User: An aspartate sits in a loop beside largely hydrophobic strands on this target, a DUF1579 family protein from an unclassified Piscinibacter. How does the starting nanobody meet that surface?

Target: MANASAPHPGPAHRRLDVFVGGWQMTGRQFETSFGPAAPVQARERYDWLPGGFFLVHRFDGKLGEQDMACIEVIGPDGAGGYFQHAFYNDGLAMHWRAQERDGRWTIEGDWPAQPQPVRVRCTVRFAAGNRSRHAVWERSSDGRDWQTFWDVTATRQDPRE

Starting nanobody: QVQLVESGGGLVQAGGSLRLSCAASGNILNIYIMGWYRQTPGSQRELVATIDIDANSDAGNTNYVDSVKGRFTISGDNAKNTVYLQMSSLKPEDTAVYYCNLRQKSKFFNIEFNYWGQGTQVTVSS

Folding the sequences together gives this model.
């Protein structure tokens, strides 16, 4: 080849394009052993870090009266999936892993709890035209019985809509 | 996440002393609880001692199982996220694997996260 090429993003990076932009989120937190039922409202934004290798997610919301803010960095994990490293405004950091299949996204992680880790997953589905997405967060102690704790919908917030 | 590294275990004669250390690293919040648990084969892990830690104040309350009161002392070095278990007047029944534990609460998920070290063997010969 005439020139050695610089690294550039590939198809795995571009699959994240579906998230890019601003969103308004609404939904609910269910009453569980984790906490009381509460409404969820948030604004989100996903932007590429310059270069196109990492997607940066900003989340600013309310769970009932509690303010929650989060920043995440998302990218391919080298094994056919995606890492998500999340940092919350209470000082907590979480590591999530995501997979995409046929336009459906699944995000997973474990909460280190007693007597055994609590497994967590989120299933994300986009509506036609990718102008809204539905996300359902679930937890399980045994990997078989799953209980919803967040059920939310995010709708695009274009500047001139 | 959080990693815990224990040190200081070993073999000691009855009546002797050992000092266990546990260094915590990673995503550690301003308020947490550290402690020591111990386990013999075929048993559940049992509490030995805990210490409440608030990065903005002196080390807080301590708690001990009755069988070690007066013999064991838990203390912390908040600058290093490290706790110590000073064990004195050791008895053969103190023989166990000692595990460091850190607990901190997720505000947004309302769950207590528990982290464990790999354990360090303490053997007290008669």
């Amino acid at each position: 080849m005439a020139n050695a090429s610089a690294p550039h993003p590939g198809p795995a990076h571009r699959r994240l394009d579906v998230f890019v932009g601003g969103w308004q989120m609404t939904g609910r937190q269910f009453e569980t052993s984790f906490g009381p039922a509460a409404p969820v409202q948030a604004r989100e934004r996903y932007d590429w870090l310059p270069g196109g290798f990492f997607l940066v997610h900003r989340f600013d919301g309310k769970l009932g009266e509690q303010d929650m803010a989060c920043i995440e960095v998302i990218g391919p994990d080298g094994a056919g999936g995606y890492f998500q490293h999340a940092f919350y405004n209470d000082g907590l950091a979480m590591h999530w892993r995501a997979q995409e299949r046929d336009g459906r996204w699944t995000i997973e992680g474990d909460w280190p709890a007693q007597p055994q880790p609590v497994r967590v997953r989120c299933t994300v589905r986009f509506a036609a035209g990718n102008r809204s997405r539905h996300a359902v967060w679930e937890r399980s102690s045994d990997g078989r019985d799953w209980q919803t704790f967040w059920d939310v919908t995010a709708t695009r917030q274009d500047p001139r809509e | 996440q959080v990693q815990l590294v224990e040190s200081g275990g070993g073999l000691v004669q009855a009546g002797g002393s050992l000092r266990l250390s546990c260094a915590a690293s990673g995503n550690i919040l301003n308020i947490y609880i550290m402690g020591w648990y111990r386990q013999t084969p075929g048993s559940q892990r049992e509490l030995v001692a805990t210490i409440d830690i608030d990065a903005n104040s002196d080390a807080g309350n301590t708690n001990y199982v009755d069988s070690v009161k007066g013999r064991f002392t838990i203390s912390g070095d908040n600058a290093k996220n490290t706790v110590y278990l000073q064990m004195s007047s050791l008895k053969p029944e103190d023989t166990a694997v000692y595990y460091c534990n850190l607990r901190q609460k997720s505000k947004f998920f309302n769950i207590e996260f528990n982290y464990w070290g790999q354990g360090t063997q303490v053997t007290v010969s008669s």

Advisor: Every structure and binding effect here comes from computation, not experiment. Numbering runs sequentially along each chain, without an antibody scheme.

In the binder's CDR1, Asn27 and Leu29 lie against target Leu92. In CDR3, Lys107 and Phe108 meet that aspartate, target Asp90, while Phe109, Ile111 and Phe113 gather around target Trp111.

User: What happens with lysine in place of Ser106 and glutamine in place of Phe108 in the binder's CDR3?

Advisor: Predicted affinity decreases sharply from the start. Ser106 only grazes the target, but Phe108 rests against target Met68, Tyr88, Asn89 and Asp90. Losing that ring may hurt, though without a reliable pose neither mutation can be singled out.

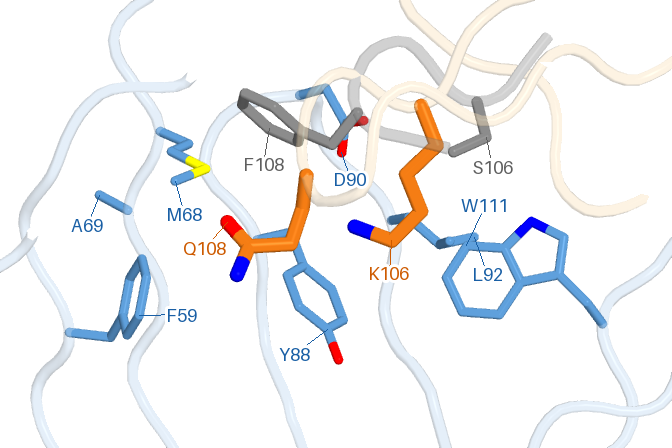
Lysine in place of Ser106 and glutamine in place of Phe108 near target Tyr88 and Asp90, with old side chains gray, new ones orange and target residues blue. The close-ups each come from a single predicted structure, whose polar contacts are dashed; the discussion ignores those that don't recur across predictions.

User: How about isoleucine in place of Asn27, leucine in place of Asn114 and methionine in place of Tyr115?

Advisor: This candidate scores below the start. Asn27 hydrogen-bonds to the target backbone at Gly91 and Ala93, which an isoleucine side chain cannot do, and the other two contact target Pro112. Where the replacements sit is uncertain.

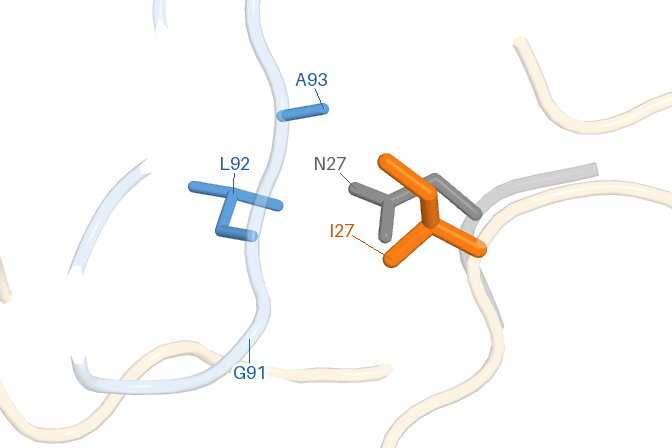
Isoleucine in place of Asn27, overlaid on the earlier pose by target Gly91, Leu92 and Ala93.

User: And glutamine in place of Phe108 with glycine in place of Asn110?

Advisor: Computed binding goes down steeply, and no dependable pose emerges. The candidate gives up both the ring and an asparagine that holds target Phe34, possibly loosening CDR3 at two points.

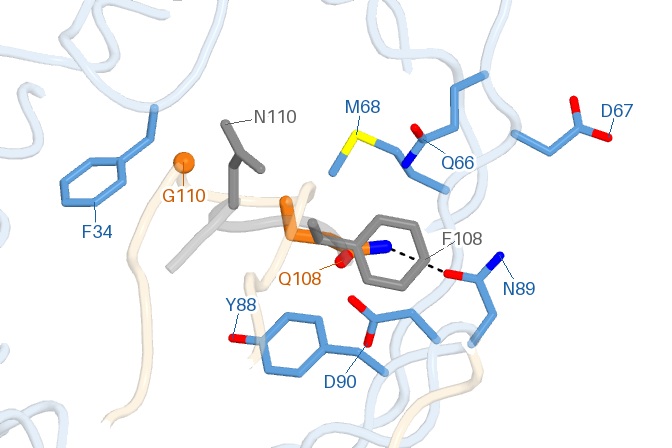
Glutamine in place of Phe108 and glycine in place of Asn110, with target Phe34 and Tyr88.

User: What about glycine in place of Phe108 and phenylalanine in place of Tyr115?

Advisor: That brings a large predicted loss. Glycine leaves no side chain to cover target Met68 and Tyr88, while position 115, beside target Pro112, loses only a hydroxyl. The former seems costlier, but there is no trustworthy pose to check.

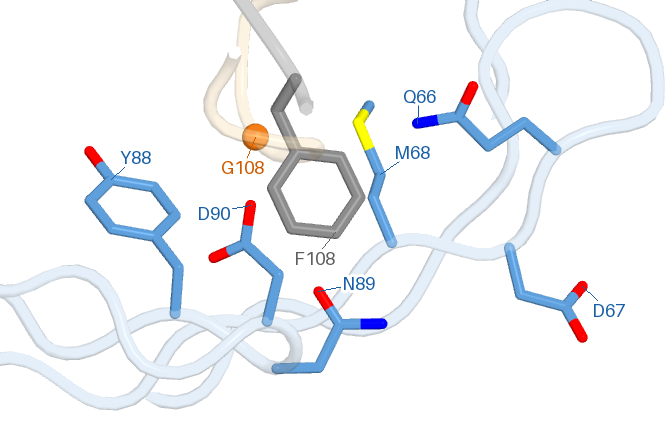
Glycine in place of Phe108, near target Met68 and Tyr88.

User: Suppose we put leucine in place of Phe108 and histidine in place of Asn110?

Advisor: The modelled interaction gets much weaker, so the start remains the running best. The pose is unresolved. Keeping position 108 hydrophobic is apparently insufficient when the asparagine beside target Phe34 also changes.

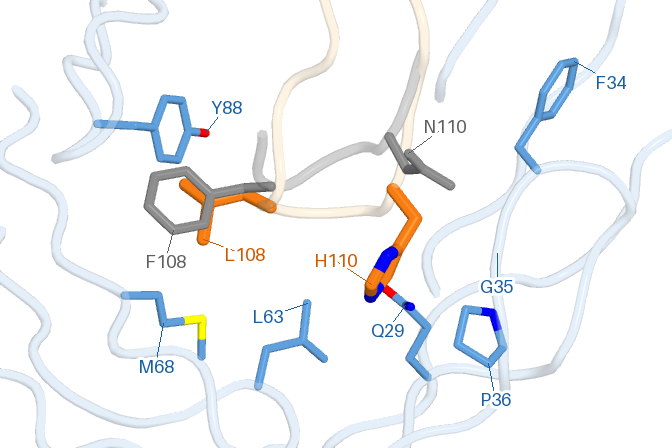
Leucine in place of Phe108 and histidine in place of Asn110, with target Phe34 and Met68.

User: What does alanine in place of Leu29 do alongside glutamine in place of Phe108?

Advisor: Predicted affinity increases, and both mutations enter the running best. Ala29 still touches target Leu92 but leaves Gly91. Gln108 keeps the packing against target Met68 and Tyr88, and its amide adds a hydrogen bond to Asn89.

Binder Asn30 gains a backbone hydrogen bond with target Asp90, and binder Phe109 trades target Trp111 for Met94 and Trp137. Since the same glutamine appears in earlier losses, the smaller residue at 29 may be what lets the loops resettle.

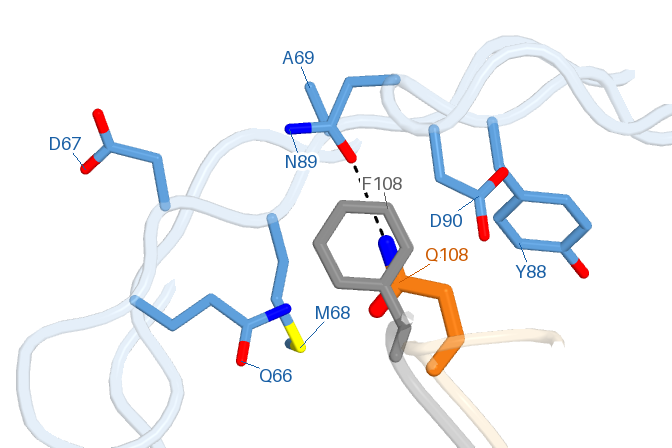
Glutamine in place of Phe108, among target Met68, Tyr88 and Asn89.

User: From there, what about lysine in place of Ser106 and glycine in place of Asn110?

Advisor: The candidate scores far below the running best. Ser106 skims target Asp90, Leu92 and Met94, while Asn110 leans on target Phe34 and bonds through its backbone to Arg139. With no credible new pose, added charge and lost packing are both possible causes.

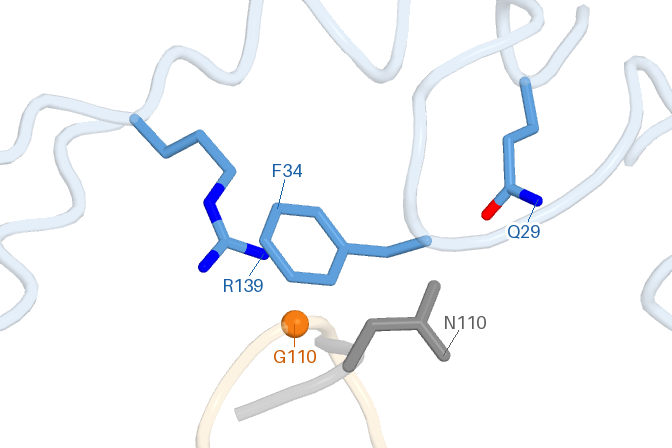
Glycine in place of Asn110, overlaid on the earlier pose near target Phe34 and Arg139.

User: And those same two mutations plus threonine in place of Ile33?

Advisor: Again the predicted loss is large. Ile33, in CDR1, has no lasting target contact, and making it smaller and more polar does not restore a reliable pose.

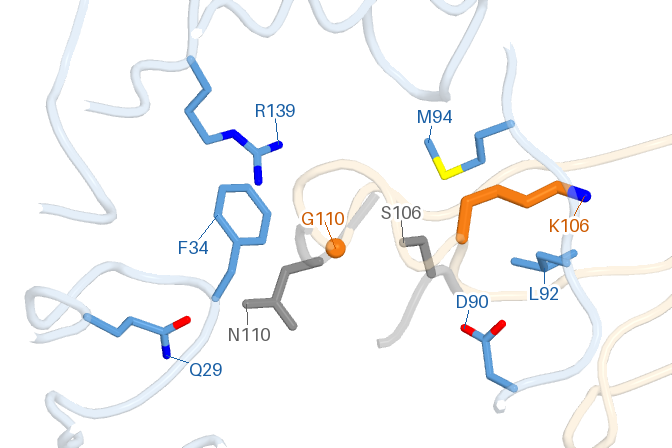
Lysine in place of Ser106 and glycine in place of Asn110, overlaid on the earlier pose by target Phe34 and Asp90.

User: What comes of arginine in place of Ala55, isoleucine in place of Lys105 and lysine in place of Ser106?

Advisor: Computed binding goes up, and all three carry forward. Where serine hardly reaches, Lys106 lies along target Tyr88, Leu92 and Met94 and forms a salt bridge with Asp90. A hydrocarbon stem with a charged tip suits an acid bordered by hydrophobic residues.

Arg55, in CDR2, makes no steady contact, and Ile105 only brushes target Phe34. The earlier Lys106 candidates all retain Lys105, so breaking up three consecutive lysines may help, but no candidate isolates that effect.

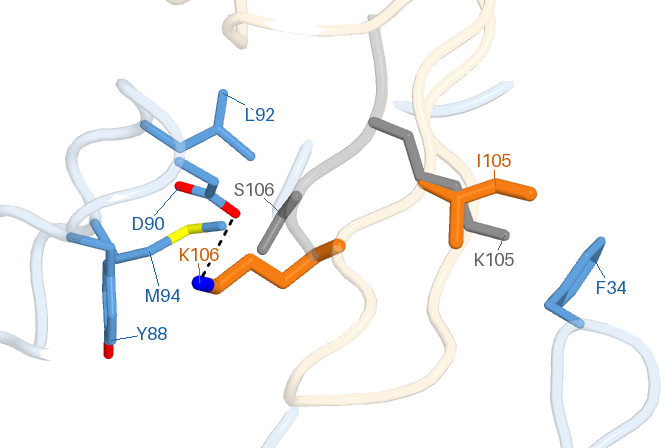
Isoleucine in place of Lys105 and lysine in place of Ser106, with target Phe34, Tyr88 and Asp90.

User: How about arginine in place of Ala29 and leucine in place of Phe113?

Advisor: The modelled interaction gets weaker. Arg29 adds contact with target Asp90, but Leu113, while keeping target Trp111 and reaching Pro112, loses Met94. Binder Lys106 also leaves that methionine. Poorer coverage there, or bulk at 29, could be responsible.

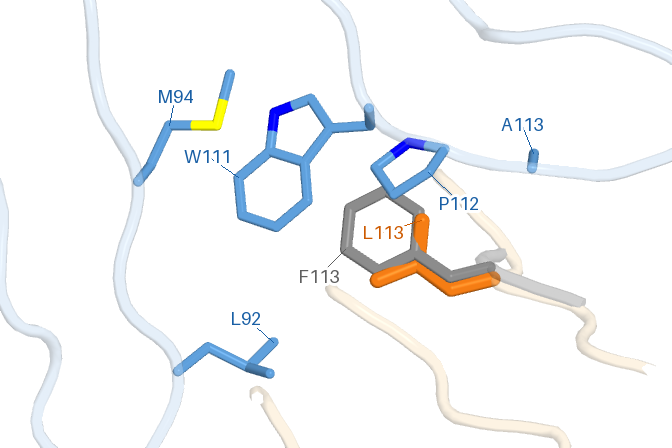
Leucine in place of Phe113, near target Met94, Trp111 and Pro112.

User: What about asparagine in place of Lys106 and leucine in place of Lys107?

Advisor: Predicted affinity decreases greatly. Asn106 hydrogen-bonds to target Asp90 and touches Met94, but lacks the salt bridge and the packing against Tyr88 and Leu92. Position 107 exchanges a backbone hydrogen bond to target Gln29 for contact with Gln66. Lost reach and charge at 106 are plausible causes.

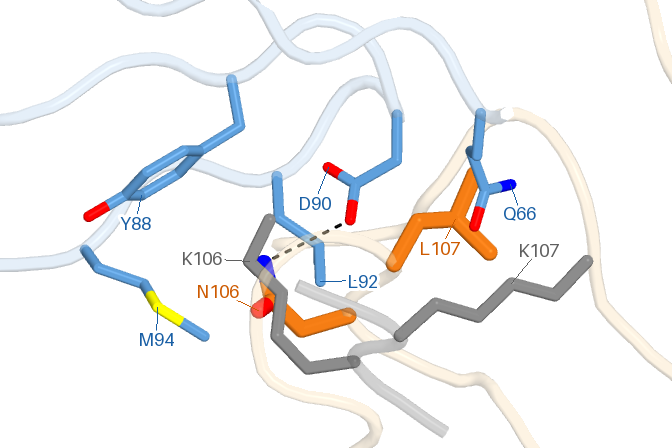
Asparagine in place of Lys106 and leucine in place of Lys107, with target Gln66 and Asp90.

User: And leucine in place of Ala29 with glycine in place of Asn110?

Advisor: This one scores below the running best. Leu29 adds contact with target Asp90. Asn110 by now hydrogen-bonds to target Gln29, Phe30, Thr32, Gly35 and Pro36, and glycine swaps that network for a backbone bond to target Arg139. Either mutation could contribute.

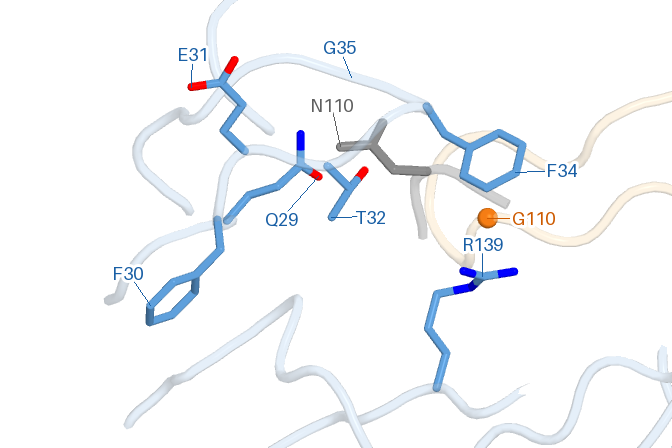
Glycine in place of Asn110, beside target Gln29, Thr32 and Arg139.

User: What if glycine in place of Asn110 comes with phenylalanine in place of Tyr115?

Advisor: There is a predicted gain, and both mutations join the running best. Gly110 again trades the asparagine's network for target Arg139, and now the backbone of binder Phe109 bonds to that arginine too. Phe115 loses the tyrosine's contact with target Pro112.

Glycine's flexibility may help turn the backbone toward the arginine, though contacts alone do not explain the gain. The previous candidate shares this glycine, which suggests that Leu29 hurts, Phe115 helps, or both.

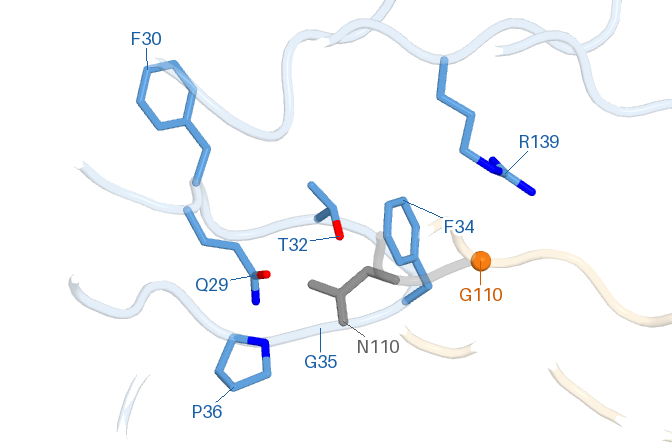
Glycine in place of Asn110, with target Phe34, Pro36 and Arg139.

User: What happens with alanine in place of Ile28 and arginine in place of Phe109?

Advisor: Computed binding goes down a long way. Ile28 is peripheral, but Phe109 nestles among target Tyr88, Met94, Trp96, Val120, Trp137 and Phe149. A charged side chain probably suits that hydrophobic pocket poorly, although the candidate cannot be placed reliably.

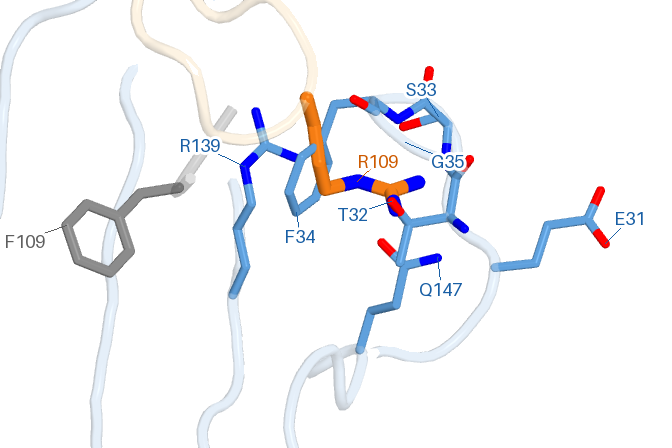
Arginine in place of Phe109, overlaid on the earlier pose near target Phe34 and Arg139.

User: And serine in place of Lys106 with phenylalanine in place of Gln108?

Advisor: Restoring these starting residues gives a large predicted loss. Phe108 regains target Tyr88, Asn89 and Asp90 but lacks glutamine's contact with Trp150. Ser106 gives up the salt bridge and most of lysine's packing, and the recovered contacts apparently cannot compensate.

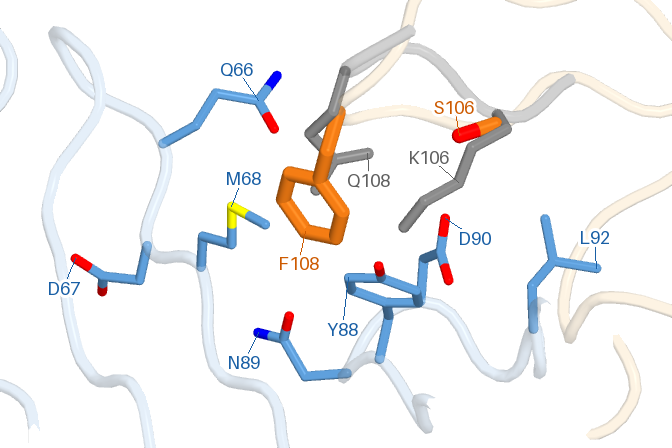
Serine in place of Lys106 and phenylalanine in place of Gln108, near target Tyr88 and Asp90.

User: What about phenylalanine in place of Ala29, glutamine in place of Phe109 and serine in place of Ile111?

Advisor: The modelled interaction gets far weaker, with no settled pose. Polar residues replace both the pocket's ring and the isoleucine lying against target Trp111 and Val118, while bulk is added beside target Leu92. Any of these could hurt.

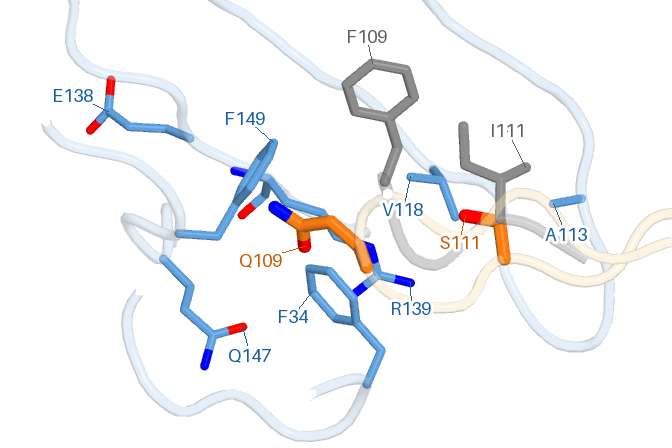
Glutamine in place of Phe109 and serine in place of Ile111, overlaid on the earlier pose by target Val118 and Phe149.

User: How does histidine in place of Phe109 fare with arginine in place of Gly110?

Advisor: It scores far below the running best. Histidine is aromatic but smaller and more polar than phenylalanine, and arginine brings positive charge to a position whose backbone binds target Arg139. Both explanations are inferences, since the pose is uncertain.

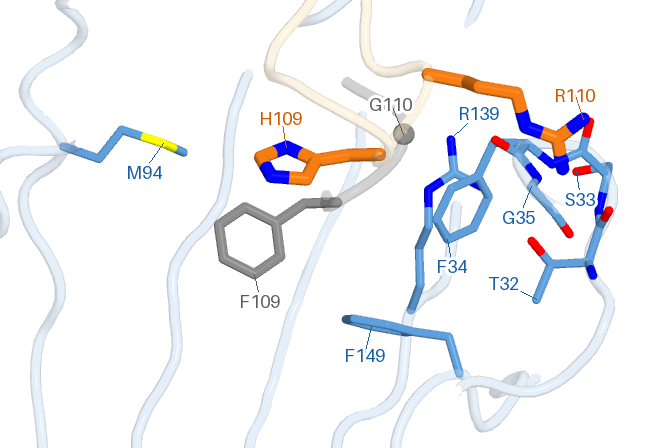
Histidine in place of Phe109 and arginine in place of Gly110, overlaid on the earlier pose near target Met94 and Arg139.

User: Which design is best overall?

Advisor: The one carrying Ala29, Arg55, Ile105, Lys106, Gln108, Gly110 and Phe115. Its predicted affinity is far above the start's, and its interface is modelled with confidence.

Final nanobody: QVQLVESGGGLVQAGGSLRLSCAASGNIANIYIMGWYRQTPGSQRELVATIDIDRNSDAGNTNYVDSVKGRFTISGDNAKNTVYLQMSSLKPEDTAVYYCNLRQIKKQFGIEFNFWGQGTQVTVSS

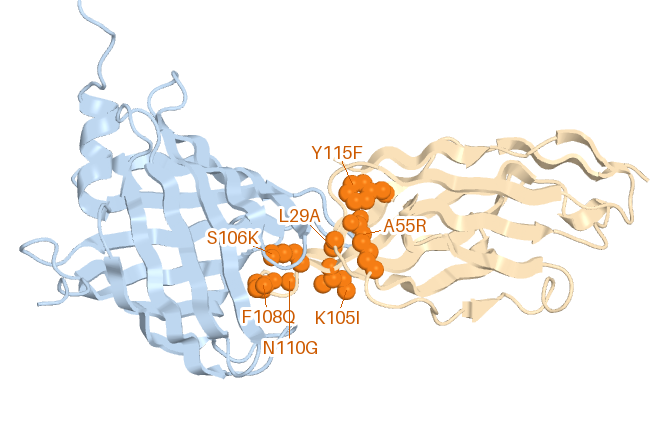
The final complex, with the target pale blue, the binder pale orange and side chains that differ from the start as orange spheres.

User: So what does this target want from a binder?

Advisor: The predictions favor an interface carried by CDR3: phenylalanine at 109 for the hydrophobic pocket, lysine at 106 to cross hydrophobic surface and pair with target Asp90, and hydrophobic Ile111 and Phe113 against target Trp111. In that setting they favor glutamine at 108 beside target Met68 and Trp150, and glycine at 110 with its backbone bonded to target Arg139. In CDR1, they favor a small residue at 29 between Asn27 and Asn30, which bond to the target's backbone.

They disfavor polar or charged residues at 109, short ones at 106 once the salt bridge forms, and renewed bulk at 29. All of this comes from combined mutations, and Lys106, Gln108 and Gly110 each also appear in losing candidates, so the predictions favor them only alongside suitable neighbours.